# Mutations in a minibinder against a STAS domain protein

The target is a STAS domain-containing protein from Mycobacteriaceae. Its binding site combines loops bearing acidic and aromatic side chains with a neighbouring helical surface.

Target sequence: MEFTMPHVPTHDTNTANAATDLQVSRTAQFQTTWPQDGTAVVAAYGELDAANGADFVAYAIAQAERAQHLVIDLSGLTFFATAGFTALHNLNVQTVGQEVRWALASAPSVQRVLRICDPDATLPVFADVDDALRAVHQDPPPLLHLVTESR

Starting minibinder, 87 residues: SPGPIRFSEEALDRLARIHERGKSMNQVERERFFRERIRRVIRDSGVPEADVQDHLNLTSAYLAKNLEEFTTPEEVKAGLRETEKLV

In the starting model, binder helix 2 faces the target loop containing Glu47, Asp49 and Ala50. Binder helix 3 runs past target Thr78 to Thr82 and along the helix carrying Arg112 and Ile116. All structures and outcomes here come from calculation, and none reflects a measured affinity. Each candidate is compared with the parent sequence, meaning the best design so far.

## 1. p.Gln27Lys

The mutation p.Gln27Lys, in helix 2, leaves predicted binding about the same. Glutamine rests against target Ala50, whereas lysine only grazes it, suggesting that this contact matters little. The parent sequence keeps Gln27.

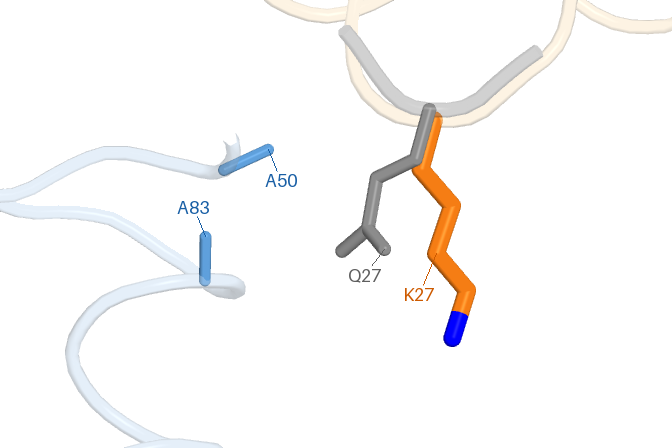
The p.Gln27Lys site beside target Ala50 and Ala83, with the old side chain gray, the new one orange and target residues blue. Dashes in these pictures mark polar contacts in a single prediction; the text counts only contacts that most of the models share.

## 2. p.Asn57Met

With p.Asn57Met in helix 3, the candidate is a far better predicted binder. Asparagine meets only target Phe79, while methionine also reaches Phe80, Ser109 and Val113. A longer, flexible, nonpolar side chain probably fills this largely hydrophobic patch, outweighing the loss of packing between binder Gln53 and target Thr78. Met57 is carried forward.

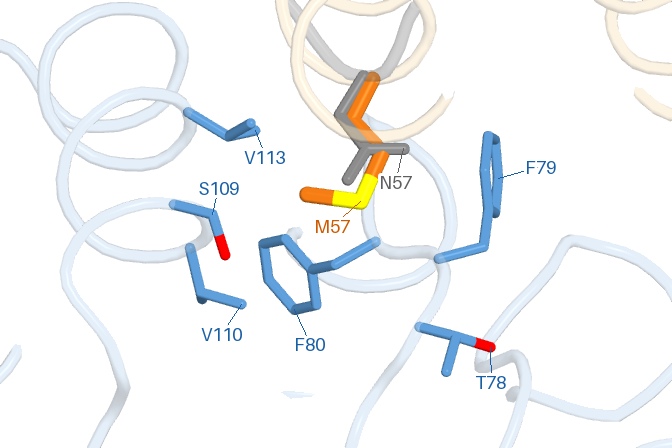
The p.Asn57Met site with target Thr78, Phe79, Phe80, Ser109, Val110 and Val113.

## 3. p.Met57Arg

At the same position, p.Met57Arg is strongly disfavored by the calculation. The candidate cannot be placed reliably on the target, so its contacts are unknown. The cost of burying a charge among methionine's nonpolar neighbours is a plausible cause. Met57 stays.

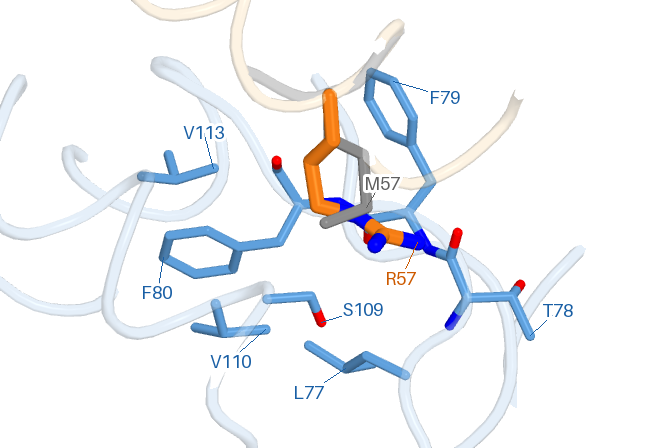
The p.Met57Arg variant laid onto the earlier pose, near target Phe79, Phe80, Ser109 and Val113.

## 4. p.Ala64Glu

Farther along helix 3, p.Ala64Glu is expected to give a stronger binder. Both side chains lie against target Thr82, though glutamate may better suit that polar neighbour. Elsewhere, binder Arg35 gains a salt bridge to target Asp49 and binder Leu56 meets target Phe79, so the benefit could be partly indirect. Glu64 joins the parent sequence.

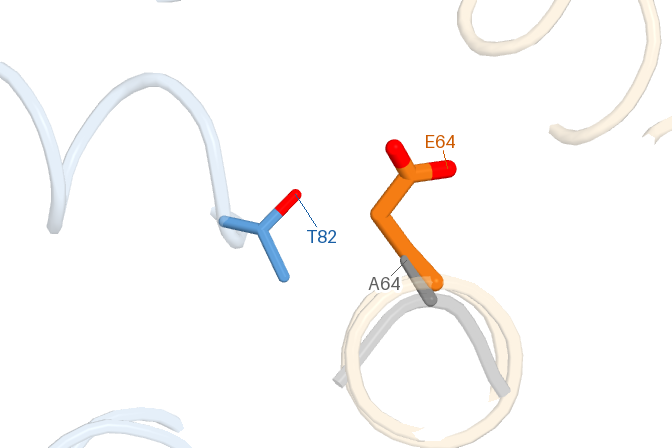
The p.Ala64Glu site beside target Thr82.

## 5. p.Ser1Asn

The calculation is indifferent to p.Ser1Asn in the N-terminal loop. A glancing contact with target Arg112 becomes a hydrogen bond, while binder Glu31 loses touch with target Phe79. An exposed bond at a chain end may be worth little, since water competes for it. Ser1 is retained.

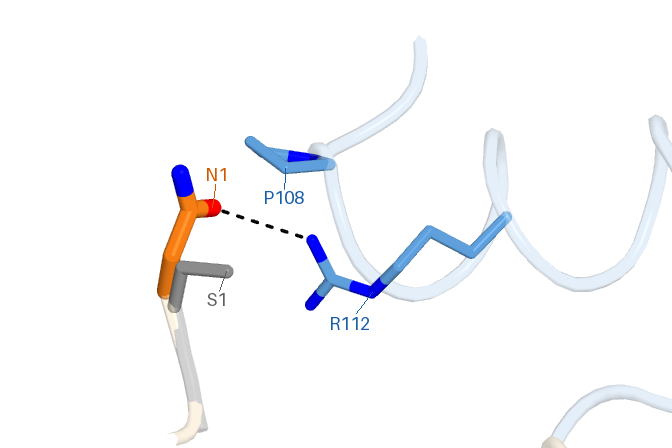
The p.Ser1Asn site with target Pro108 and Arg112.

## 6. p.Asp13Glu

In helix 1, p.Asp13Glu yields a comparable predicted binder. Neither residue makes a lasting contact with the target, and the charge is conserved. The mutation is not adopted.

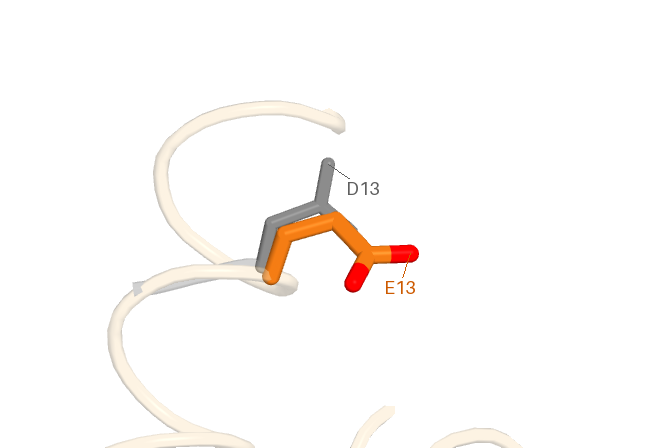
The p.Asp13Glu site, with no target residue close enough to draw.

## 7. p.Leu58Met

The helix 3 mutation p.Leu58Met is favored by the calculation. Like leucine, methionine sits against target Arg112 and Ile116, but its unbranched chain may let the helix settle differently. New hydrogen bonds link the binder's Ala61 backbone to target Thr82, and binder Lys65 to the target's Ile116 backbone. In exchange, binder Arg35, Leu56 and Met57 lose contacts with target Asp49, Phe79 and Val110, respectively. Met58 is carried forward.

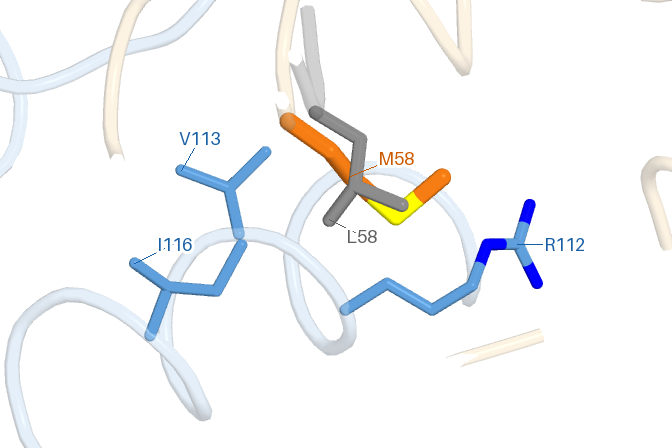
The p.Leu58Met site with target Arg112, Val113 and Ile116.

## 8. p.Pro2Thr

Introducing p.Pro2Thr into the N-terminal loop makes a poorer predicted binder. The proline ring leans on target Arg112, which threonine hardly reaches. Lost nonpolar contact with the arginine side chain is the likely cost. Pro2 stays.

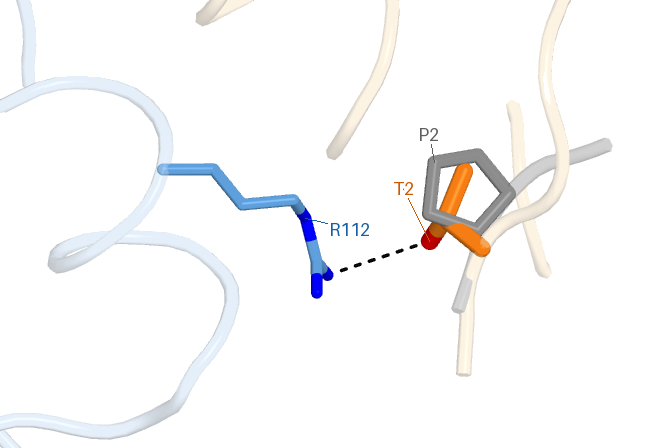
The p.Pro2Thr site beside target Arg112.

## 9. p.Pro2Leu

With p.Pro2Leu, predicted binding is level with the parent sequence. Leucine preserves proline's contact with target Arg112. Taken with the threonine result, this suggests that nonpolar surface matters more here than ring rigidity. The parent sequence is unchanged.

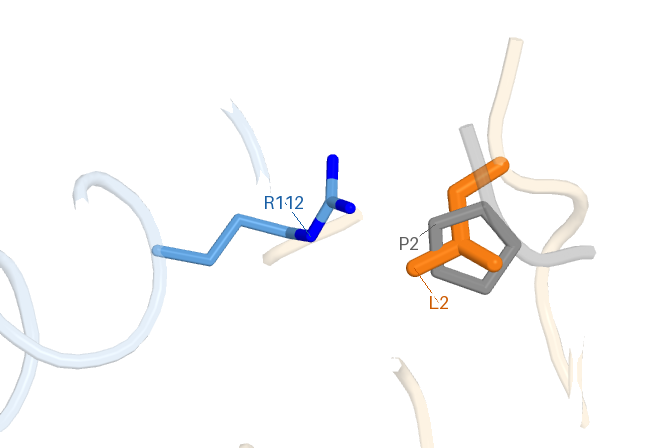
The p.Pro2Leu site beside target Arg112.

## 10. p.Ala61Gly

The candidate carrying p.Ala61Gly in helix 3 is expected to be a much weaker binder. Alanine fits against target Ala81 and hydrogen-bonds through its backbone to Thr82. Glycine merely skims these residues and Ile116. Binder Lys65 also loses its hydrogen bond to target Ile116, although binder Arg35 regains target Asp49. Removing the methyl group probably leaves a gap and loosens the helix. Ala61 is kept.

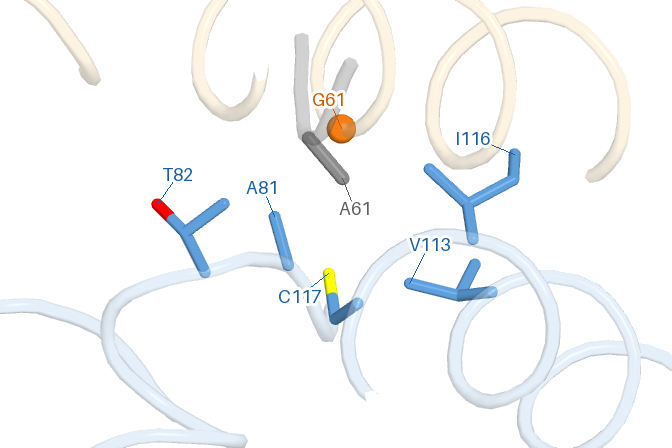
The p.Ala61Gly site with target Ala81, Thr82, Val113, Ile116 and Cys117.

## 11. p.Gln53Gly

The calculation heavily disfavors p.Gln53Gly, earlier in helix 3. Glutamine hydrogen-bonds to the backbone of target Thr78, while glycine holds no stable contact. Binder Met57 loses target Val113 and binder Ala61 loses its bond to target Thr82, though binder Asp54 and Leu56 gain some packing. Losing an anchor while adding flexibility may unseat the helix. Gln53 remains.

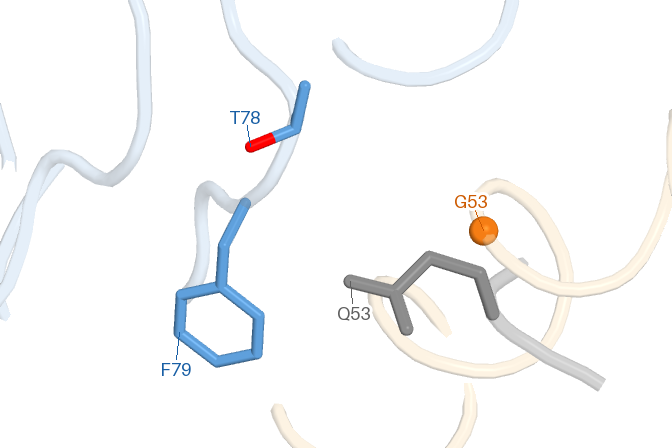
The p.Gln53Gly site with target Thr78 and Phe79.

## 12. p.Met57Gln

The mutation p.Met57Gln produces a poorer predicted binder. Glutamine still touches target Phe79 and hydrogen-bonds to the Phe80 backbone, but gives up Ser109 and Val113. Among other shifts, binder Ala61 loses its packing with target Ala81. As with asparagine and arginine, a polar end seems ill suited to this patch. The parent sequence keeps Met57.

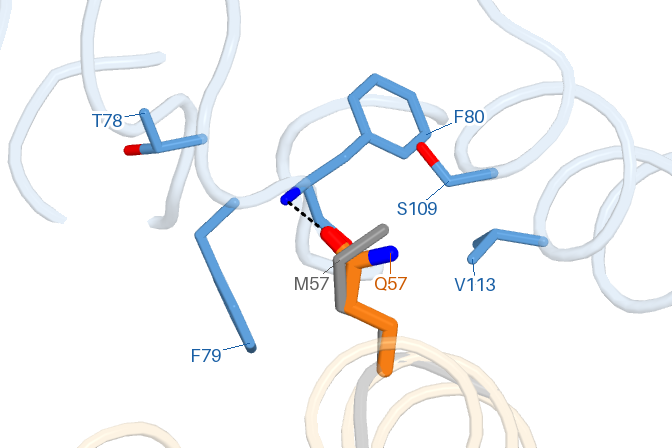
The p.Met57Gln site, with the old binder laid onto the new pose, near target Phe79, Phe80, Ser109 and Val113.

## 13. p.Gln27Ile

Back in helix 2, p.Gln27Ile is neither favored nor disfavored by the calculation. Isoleucine, like lysine, makes fainter contact with target Ala50 than glutamine does, consistent with a tolerant position at the rim. Gln27 stays.

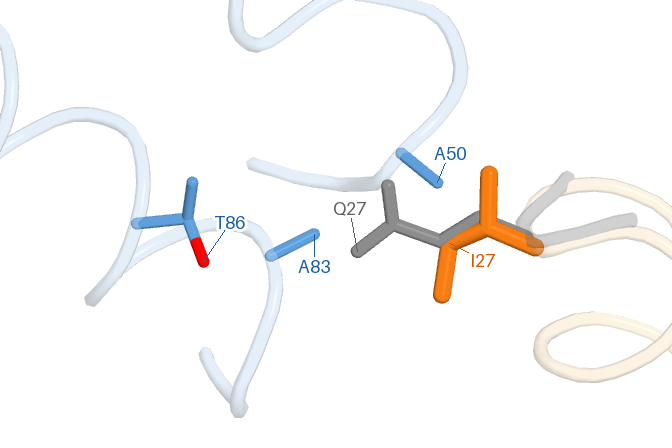
The p.Gln27Ile site with target Ala50, Ala83 and Thr86.

## 14. p.Arg35Glu

Reversing a helix 2 charge with p.Arg35Glu is expected to weaken binding. Arginine forms a salt bridge with target Glu47 and lies against Phe79. Glutamate loses both and probably repels Glu47. Binder Arg32 picks up salt bridges to target Glu47 and Asp49, and binder Val28 meets target Ala51, apparently without fully compensating. Arg35 is retained.

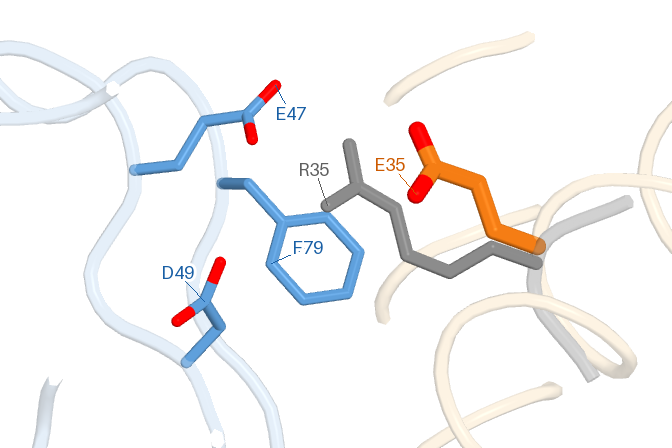
The p.Arg35Glu site with target Glu47, Asp49 and Phe79.

## 15. p.Asp54Ser

In helix 3, p.Asp54Ser is disfavored by the calculation. Aspartate's salt bridge with target Arg112 gives way to a hydrogen bond from serine. A neutral hydroxyl seems an incomplete substitute for the negative charge. Asp54 is kept.

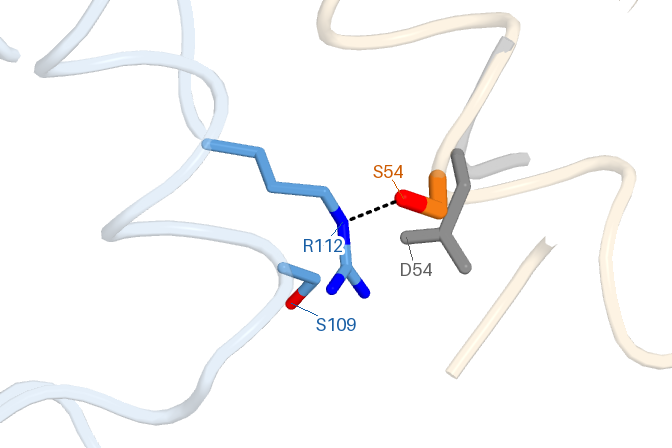
The p.Asp54Ser site with target Ser109 and Arg112.

## 16. p.Tyr62Glu

The helix 3 mutation p.Tyr62Glu makes little difference to predicted binding. Tyrosine's contact with target Ile116 mostly disappears, and binder Lys65 loses its hydrogen bond there. Binder Glu31 also leaves target Phe79. New hydrogen bonds from binder Glu64 to target Thr82, and contact between binder Thr83 and target Ile116, may offset these losses. Tyr62 remains.

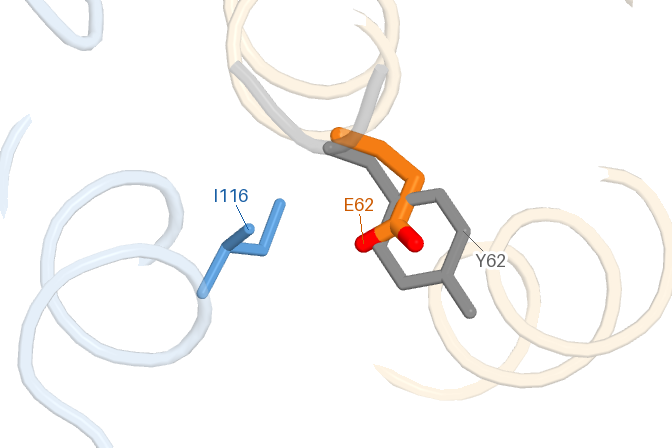
The p.Tyr62Glu site beside target Ile116.

## 17. p.Glu75Ala

With p.Glu75Ala in helix 4, the candidate is expected to bind about as well as the parent sequence. Neither side chain engages the target consistently, which probably explains the tolerance. The mutation is not carried forward.

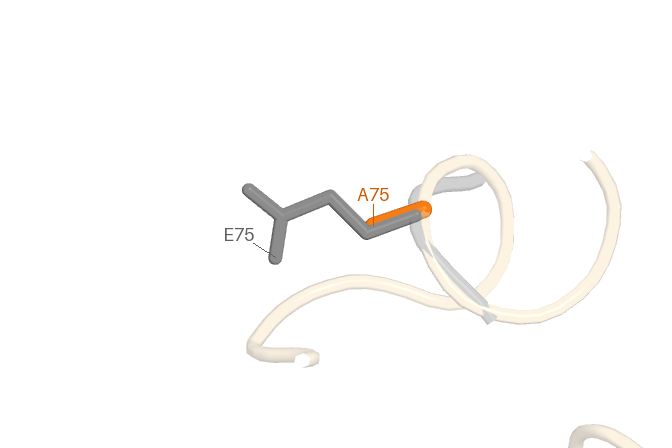
The p.Glu75Ala site, with no target residue close enough to draw.

## The resulting design

The best design combines p.Asn57Met, p.Leu58Met and p.Ala64Glu, all in helix 3, and is a far better predicted binder than the start.

Final sequence: SPGPIRFSEEALDRLARIHERGKSMNQVERERFFRERIRRVIRDSGVPEADVQDHLMMTSAYLEKNLEEFTTPEEVKAGLRETEKLV

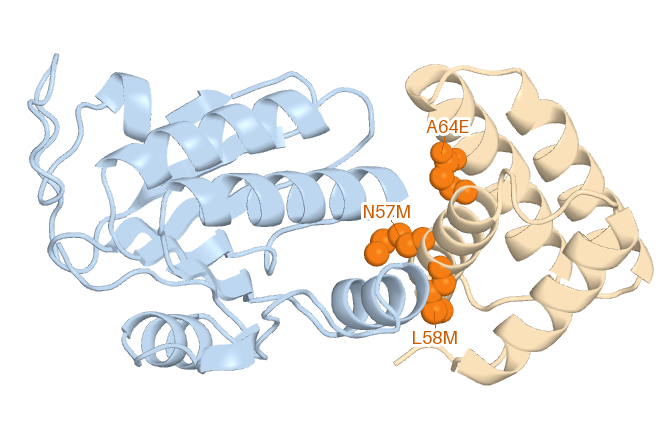
The final complex, with the target pale blue, the binder pale orange and side chains that differ from the start as orange spheres.

## What this target wants from a binder

The predictions favor an interface carried by binder helix 3. Position 57 does best with methionine, whose long nonpolar chain spans target Phe79, Phe80, Ser109 and Val113. Methionine is also preferred over leucine at 58, against target Arg112 and Ile116. Binder Ala61 supplies a close-fitting methyl group at target Ala81, and glutamate is preferred over alanine at 64, beside target Thr82.

Around this core, the calculation favors matched polar partners: binder Gln53 with the target's Thr78 backbone, acidic Asp54 with target Arg112, and basic Arg35 with target Glu47. Proline or leucine at binder position 2 adds nonpolar contact with target Arg112.

The predictions argue against polar or charged residues at binder position 57, glycine at 53 or 61, an acid at 35, serine at 54 and threonine at 2. Positions 1, 13, 27, 62 and 75 tolerate the substitutions tried, with no predicted gain.